# A nanobody at the loops and strands of a VOC domain

Target, a VOC domain-containing protein: MKLNQVTVSVTDYGAAVDFYTRLGLRQIVDAPPRYARFETPSGETFSIHLADEVGSSTTVYFEVEDVDAFVAALDLPLAEAPADQDWLWREARLADPSGNIVCIYHAGDNRRFPPWRIGD

Starting nanobody: QVQLVESGGGLVQAGGSLRLSCAASGSSSKSYYMGWYRQAPGKQRELVAAIGSNGKTDYADSVKGRFTISRDNAKNTVYLQMNSLKPGDTAVYYCNLLAIPGFGYKYYWGQGTQVTVSS

The two are predicted to dock like this:
Amino acid sequence: MKLNQVTVSVTDYGAAVDFYTRLGLRQIVDAPPRYARFETPSGETFSIHLADEVGSSTTVYFEVEDVDAFVAALDLPLAEAPADQDWLWREARLADPSGNIVCIYHAGDNRRFPPWRIGD
Amino acid sequence: QVQLVESGGGLVQAGGSLRLSCAASGSSSKSYYMGWYRQAPGKQRELVAAIGSNGKTDYADSVKGRFTISRDNAKNTVYLQMNSLKPGDTAVYYCNLLAIPGFGYKYYWGQGTQVTVSS
């Protein structure tokens, strides 16, 4: 089983396409005004769907090797600057034009194997 | 417990200028993301301009080169300088603040200020 596709709702199709392209995703499907699909450099897929409003509390996470360098190169407004978290991840957050929260992070082994992993 | 108060809207002729202000009061986070959205009748609300906690700015394509967002951190106030206004800029303009307390996030919205651009 693989979790390798996420969809978020957006309220402005063109603004969303611009944002996710600037984030570094490659658009692979263009079905305006309602749908676009993108791929990451590693081949995961992410899509947007036009909706009247965005009411989700879901955060989408994109892992990178160096959070600080990645977000510095974006030259975009950040919701939260790079910081080390108590759960041993380094994270930065952006908001897309529709208000969806996107997290750029690095966790290494701590993504799956933190010190508090259950299953002893 | 954040309150946002917009001001500076009004009626202006095409080619004119307005400056919107949005003052934030109440408890505050050290990391402010603030922006301006607008909504014309019968249209979706759209992001116009944003300024991040890192001081970086972004703009809708339709306003680039004409609008400038800025922030006075000492006053917890964000501004939108709107130059070369067009009738298509007519909308209610809303101030927005995103706070990220701990593991969550919360959006705060102002009540809106009307901008009307006559031809």

The site centres on a target loop running from Asp75 to Ala81. Nearby are target strand residues Arg93, Ala95, Gly99 and Ile101, with Pro97 in another loop and Arg22 on a helix. The nanobody meets this surface with its three binding loops, CDR1 to CDR3, and part of its framework.

All structures and binding effects here are computed by modelling, not measured. Mutations are always in the binder, numbered sequentially rather than by an antibody scheme. Each mutant is compared with the parent sequence, meaning the best design so far.

## Contacts across the three loops

Problem: Following p.Tyr33Asp + p.Lys56Asn + p.Leu98Ile, how does the binder compare with the parent sequence?

Solution: It is predicted to bind far worse, and the model cannot place it reliably. In the parent, Tyr33 rests on target Pro77, Ala79 and Ala95, Lys56 forms a salt bridge with target Asp75, and Leu98 touches target Ile101. Putting a charge on Tyr33's nonpolar patch is a plausible cost, though no mutation is isolated.

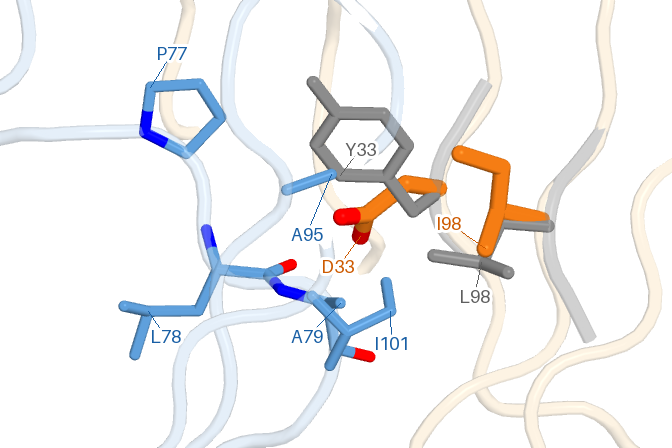
p.Tyr33Asp and p.Leu98Ile overlaid on the parent pose near target Pro77, Ala79, Ala95 and Ile101, with old side chains gray, new ones orange and target residues blue. Each close-up shows one of several predicted models, with close polar atoms joined by dashes; the discussion ignores those that don't recur across predictions.

Problem: For p.Tyr33Ala + p.Tyr105Arg + p.Tyr107Phe, which way does binding move?

Solution: Predicted binding deteriorates. Ala33 reaches only target Ala79. Phe107, lacking a hydroxyl, loses the hydrogen bond to target Gly99 and also leaves target Ile101. Arg105 bonds to the backbone of target Gly55, Ser56 and Gly99, apparently without making up the difference.

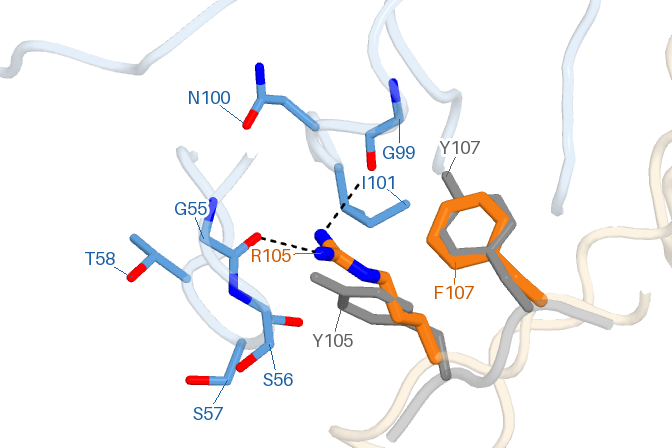
p.Tyr105Arg and p.Tyr107Phe beside target Gly55, Ser56, Gly99 and Ile101.

Problem: What does p.Tyr105Asn do to binding?

Solution: It enhances predicted binding, and this mutant becomes the parent. Asn105 still touches target Ile101 but gives up tyrosine's hydrogen bond to the target Ser56 backbone, while binder Ile100 slips off target Ala79. These losses don't explain the gain, but they show the ring is dispensable here.

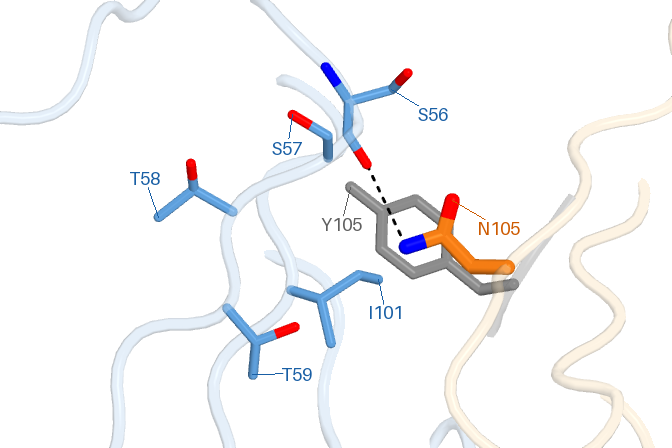
p.Tyr105Asn near target Ser56 and Ile101.

Problem: Is p.Ser53Gly + p.Leu98Arg worse at binding than the parent?

Solution: Yes, far worse in the prediction, with no dependable pose. Ser53 bonds to the target Leu78 backbone, and Leu98 lies against target Ile101. Glycine may loosen CDR2, or arginine may bring an unwelcome charge to a hydrophobic contact.

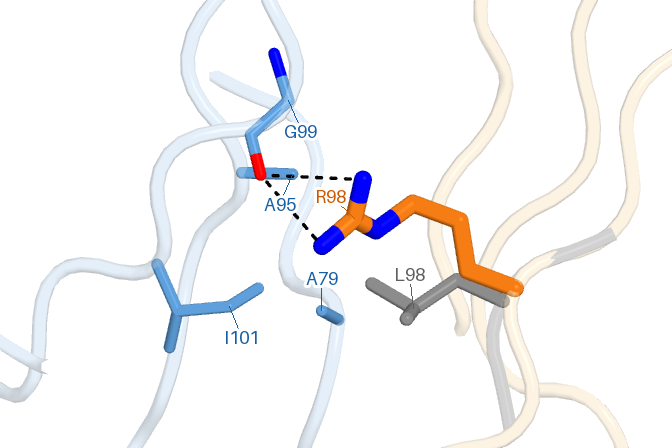
p.Leu98Arg near target Ala95, Gly99 and Ile101.

## CDR2, CDR3 and the target backbone

Problem: After p.Asn54Asp, how does the binder compare with its parent?

Solution: Its computed binding is far weaker, and its position becomes uncertain. Asn54 hydrogen-bonds to the backbone of target Leu76 and Leu78 and nestles against target Pro77. Aspartate is nearly the same shape, but it is charged and its side chain cannot donate hydrogen bonds, so the amide itself probably matters.

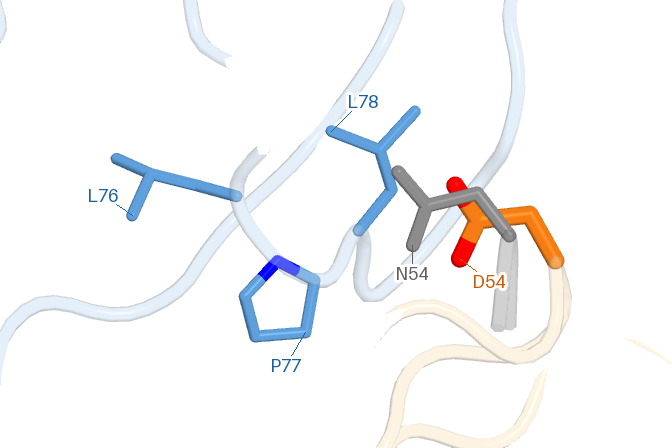
p.Asn54Asp beside target Leu76, Pro77 and Leu78.

Problem: In which direction does p.Leu98Gly + p.Asn105Tyr + p.Tyr107Val shift binding?

Solution: Sharply downward, by prediction, leaving no trustworthy complex. Gly98 has no side chain to cover target Ile101, and Val107 cannot supply tyrosine's bond to the target Gly99 backbone. Restoring Tyr105 also undoes the earlier gain, so all three may contribute.

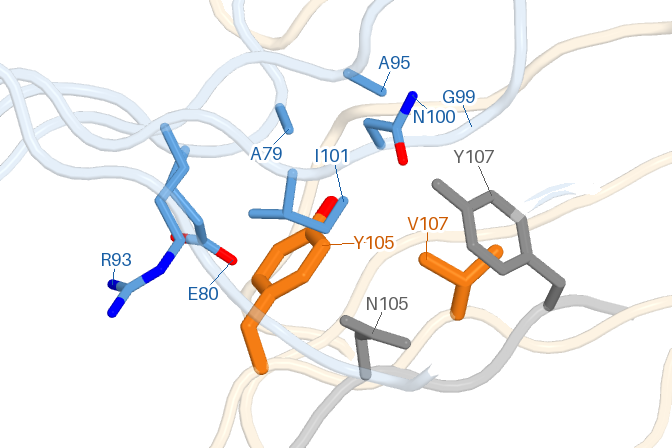
p.Asn105Tyr and p.Tyr107Val with target Arg93, Gly99 and Ile101.

Problem: What effect does p.Ser53Thr + p.Asn54Leu have on binding?

Solution: It severely impairs modelled binding, and no clear pose emerges. Both original residues bond to the backbone of the target loop around Leu78. Threonine retains a hydroxyl, whereas leucine has no polar group to replace the amide, making position 54 the likelier cause.

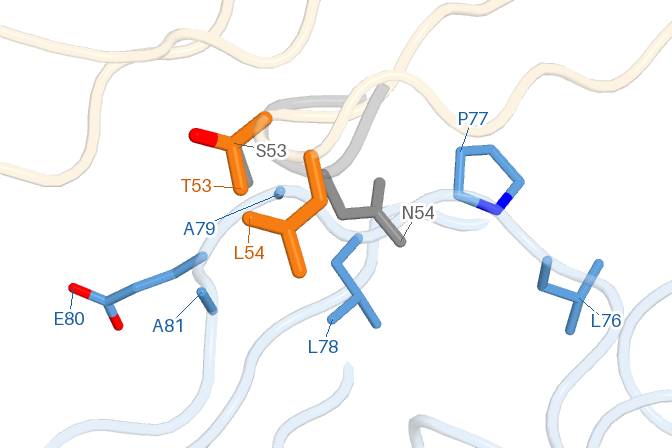
p.Ser53Thr and p.Asn54Leu along target Leu76 to Ala81.

Problem: Does p.Lys56Arg + p.Thr57Ile + p.Asp58Thr bind worse than the parent?

Solution: Yes, it is expected to bind far worse, and docking is unreliable. Arginine preserves the charge that pairs with target Asp75, and Thr57 only grazes target Pro77. Threonine at 58, however, cannot form aspartate's salt bridge with target Arg22, a possible but unisolated cause.

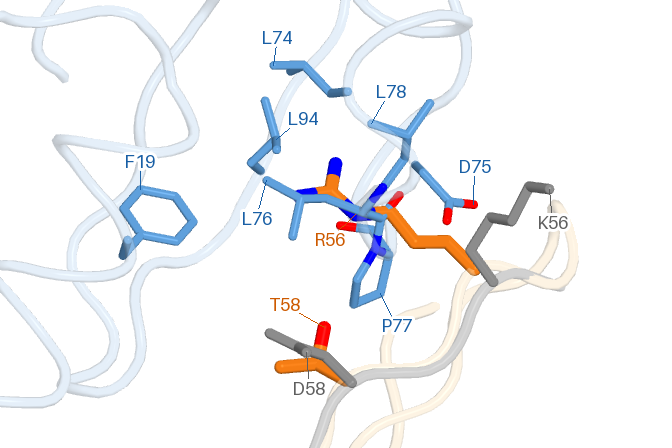
p.Lys56Arg and p.Asp58Thr overlaid on the parent pose near target Asp75, Leu76 and Pro77.

Problem: With p.Gly52Asn + p.Ser53Lys + p.Lys56Arg, how does binding compare?

Solution: It is predicted to be far poorer, without a settled binding mode. Gly52 brushes target Pro77 and Leu78, Ser53 bonds to that leucine, and Lys56 lies along target Asp75 and Leu76. All three replacements are larger and may crowd the close approach of the backbones.

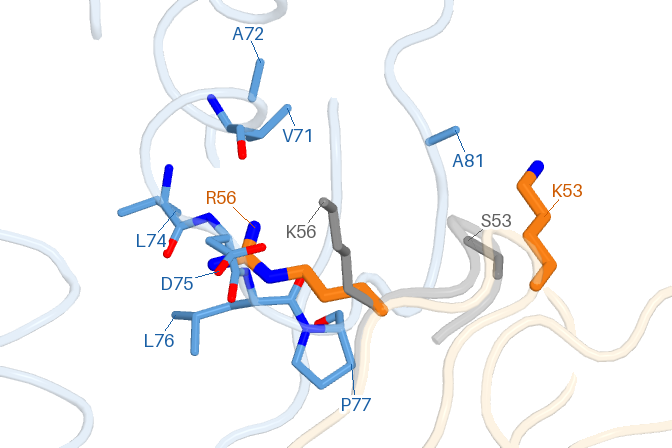
p.Lys56Arg and p.Ser53Lys overlaid on the parent pose near target Asp75, Pro77 and Ala81.

Problem: For p.Asn54Asp + p.Ile100Leu + p.Tyr107Glu, which way does binding go?

Solution: Computed binding falls steeply, and the pose is unresolved. Asp54 already does this alone. That masks any effect of reshaping Ile100, which leans on target Glu80 and Arg93, or of replacing Tyr107's bond to target Gly99 with a negative charge.

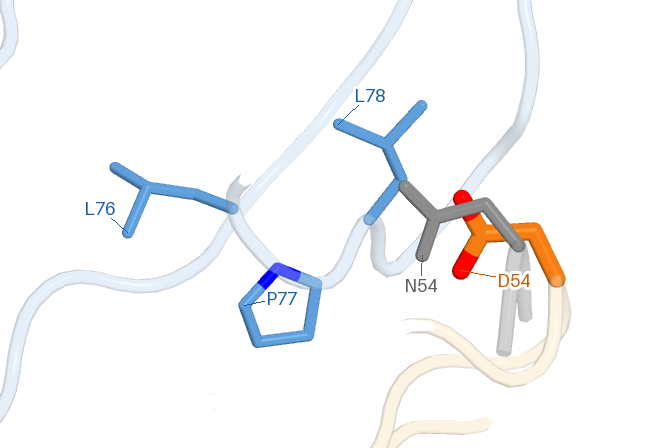
p.Asn54Asp facing target Leu76, Pro77 and Leu78.

Problem: What does p.Lys56Ile + p.Phe103Pro + p.Asn105Glu do to binding?

Solution: It greatly weakens predicted binding, with no convincing placement. Isoleucine cannot form the salt bridge to target Asp75, proline replaces the ring that touches target Trp87 and constrains CDR3, and glutamate puts a charge where Asn105 meets target Ile101. This mutant cannot separate those effects.

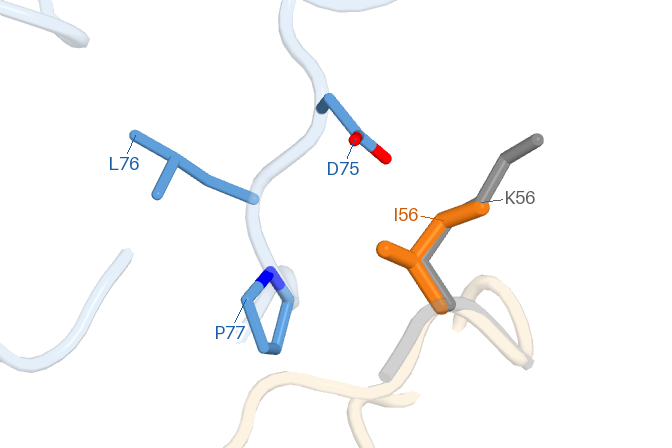
p.Lys56Ile beside target Asp75, Leu76 and Pro77.

## Around target Pro77 and Leu78

Problem: Is p.Asn54Ala a worse binder than the parent?

Solution: Yes, much worse in the model, which finds no firm pose. Alanine adds neither charge nor bulk, but its side chain cannot bond to target Leu76 or Leu78. Simply losing the amide therefore seems enough to upset the interface.

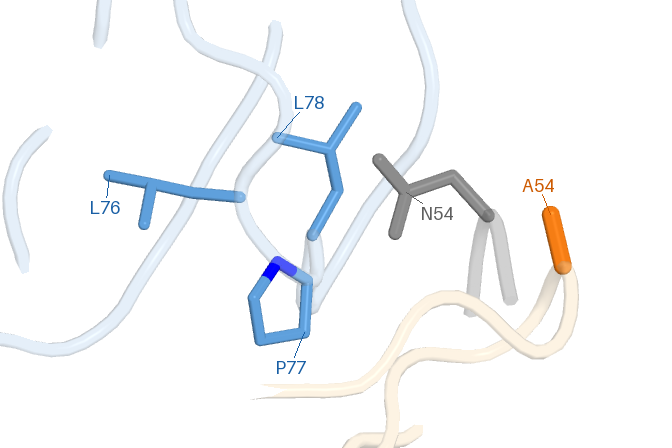
p.Asn54Ala next to target Leu76, Pro77 and Leu78.

Problem: Following p.Asn54Met, how does the binder compare?

Solution: It is predicted to bind far worse, and its orientation is uncertain. Methionine offers flexible nonpolar surface to target Pro77 and Leu78, but that apparently cannot replace asparagine's bonds to the target backbone.

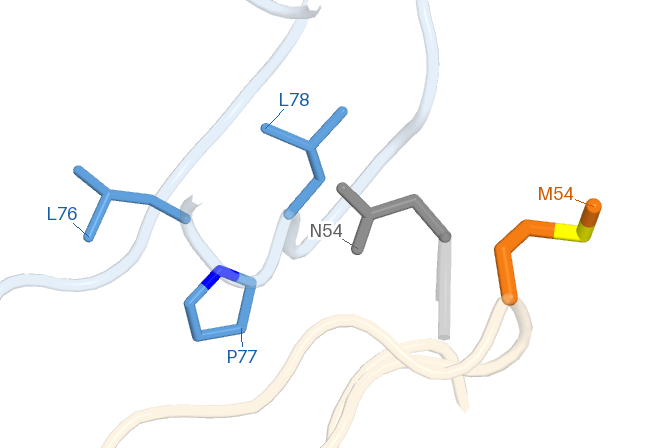
p.Asn54Met overlaid on the parent pose at target Leu76, Pro77 and Leu78.

Problem: Which way does p.Tyr33Asp + p.Asp58Gly + p.Ile100Leu move binding?

Solution: Far downward in the prediction, with no credible complex. Tyr33 and Asp58 both touch target Pro77, so this mutant removes much of its cover, along with the salt bridge to target Arg22. Leu100 is a milder change near target Arg93, but individual costs remain unknown.

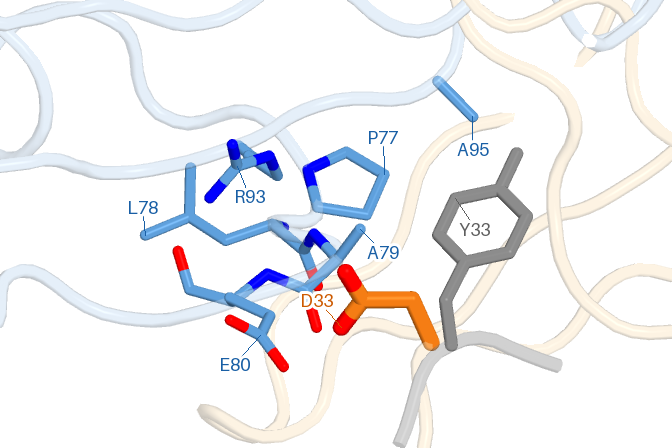
p.Tyr33Asp overlaid on the parent pose near target Pro77, Ala79 and Ala95.

Problem: How does p.Gly52Ala affect binding?

Solution: It badly impairs computed binding, and the model cannot settle on a pose. Gly52 makes only glancing contact with target Pro77 and Leu78, yet one added methyl group is enough. There may be no room, or CDR2 may need a backbone shape that favors glycine.

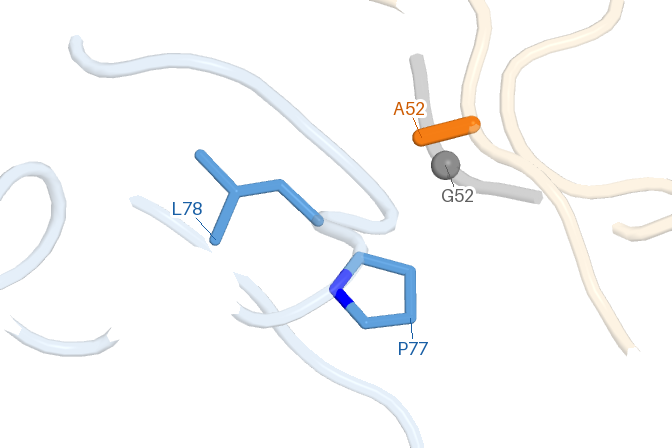
p.Gly52Ala against target Pro77 and Leu78.

Problem: Is p.Ser53Val + p.Lys56Ile worse at binding than the parent?

Solution: No, it is predicted to bind better and becomes the new parent. Val53 loses serine's side-chain bond but keeps the backbone-to-backbone bond with target Leu78, and now packs along target Leu78 to Ala81. Ile56 gives up the salt bridge, still touches target Asp75 and Leu76, and adds target Pro77. Binder Ile100 also regains target Ala79.

Broader nonpolar contact seems to outweigh the lost polar bonds, though the credit belongs to the pair. Ile56 also appeared with Pro103 and Glu105, which suggests that the earlier collapse involved those companions.

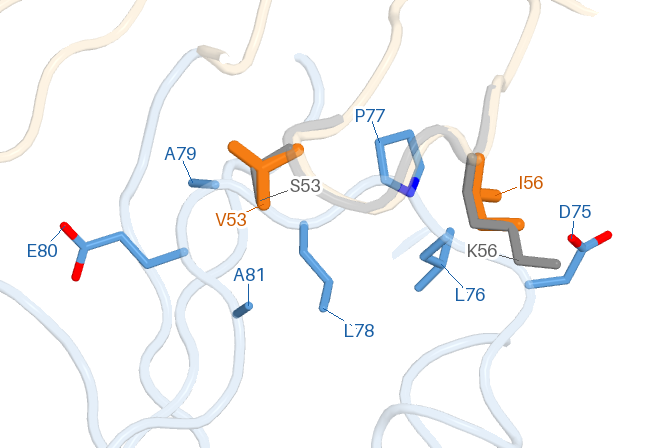
p.Ser53Val and p.Lys56Ile along target Asp75 to Ala81.

Problem: After p.Lys30Gln + p.Asn54His, how does the binder compare with its parent?

Solution: Its expected binding is far weaker, with no reliable pose. Lys30 only skims target Glu80, whereas Asn54 still bonds to target Leu76 and Leu78. Histidine can donate a hydrogen bond, but its ring probably cannot match the amide's geometry. The contribution of Gln30 is unknown.

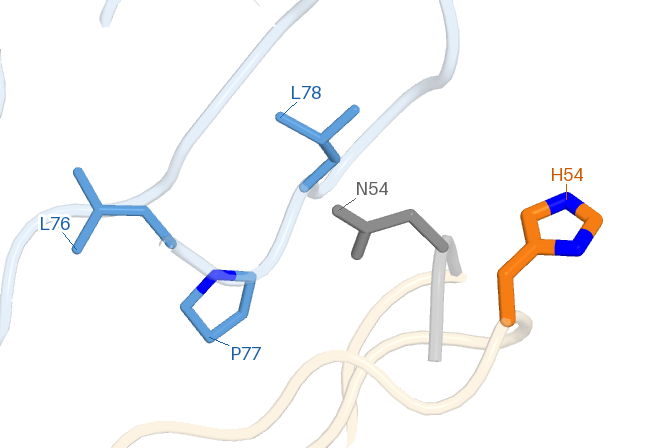
p.Asn54His at target Leu76, Pro77 and Leu78.

Problem: For p.Thr57Tyr, what is the direction of any change in binding?

Solution: Predicted binding goes down. Thr57 lightly touches target Pro77, and the larger tyrosine finds no lasting contact. So small a loss hardly explains the result, and an effect on the shape of CDR2 is possible.

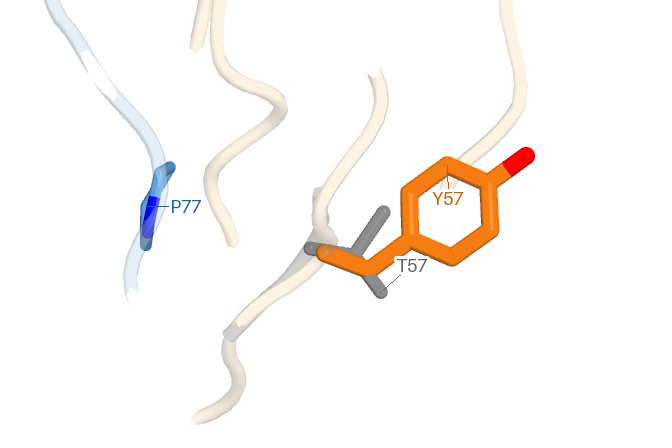
p.Thr57Tyr near target Pro77.

## The middle of CDR3

Problem: What does p.Ala99Val + p.Pro101Gly + p.Phe103Gln do to binding?

Solution: It enhances modelled binding, and all three mutations are kept. Binder positions 99 and 101 make no persistent target contact before or after, and Gln103 abandons phenylalanine's contact with target Trp87. The contacts don't account for the gain, which might come from the loop settling differently.

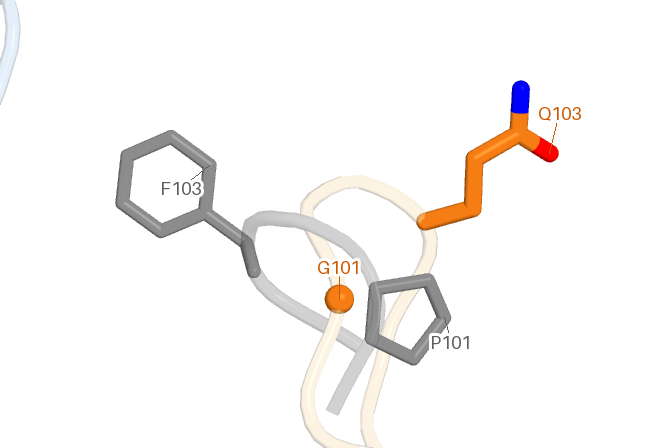
p.Phe103Gln and p.Pro101Gly with the old binder overlaid on the new pose, and no target residue close enough to be drawn.

## What this target wants

The best design overall carries p.Ser53Val + p.Lys56Ile + p.Ala99Val + p.Pro101Gly + p.Phe103Gln + p.Tyr105Asn. It is predicted to bind far better than the starting nanobody, with a confidently modelled interface.

Final nanobody: QVQLVESGGGLVQAGGSLRLSCAASGSSSKSYYMGWYRQAPGKQRELVAAIGVNGITDYADSVKGRFTISRDNAKNTVYLQMNSLKPGDTAVYYCNLLVIGGQGNKYYWGQGTQVTVSS

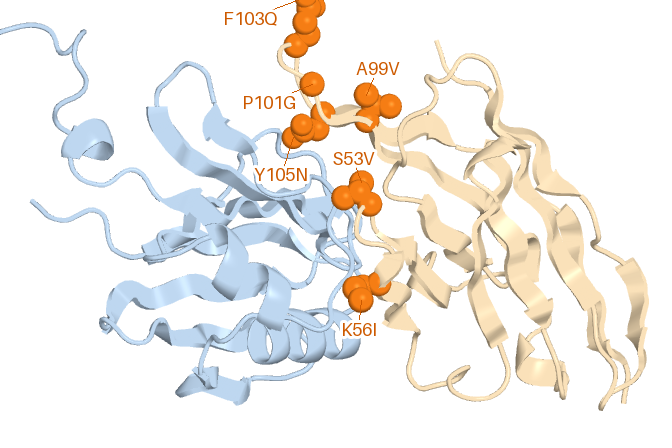
The final complex, with the target pale blue, the binder pale orange and side chains that differ from the start as orange spheres.

The predictions favor a close fit between CDR2 and the target loop from Asp75 to Ala81. The clearest preferences, each supported by single mutations, are Gly52, with no side chain, and Asn54, whose amide bonds to the target backbone. Around them, the branched hydrophobic pair Val53 and Ile56 is preferred to serine and lysine, and threonine is preferred to tyrosine at 57.

The best design also keeps aromatic Tyr33 over target Pro77, Ala79 and Ala95, and acidic Asp58 opposite target Arg22. Hydrophobic Leu98 and Ile100 meet target Ile101 and Arg93 respectively, while Tyr107 bonds to target Gly99. These binder positions change only in combinations, so their individual importance is less certain. Framework Tyr37 and Leu47 hold target Pro97 and remain untested.

Elsewhere in CDR3, the predictions favor small, neutral Asn105 over tyrosine, and Val99, Gly101 and Gln103 as a set. They argue against replacing Asn54 or enlarging Gly52, and more tentatively against putting charges on the nonpolar patches under Tyr33 and Leu98.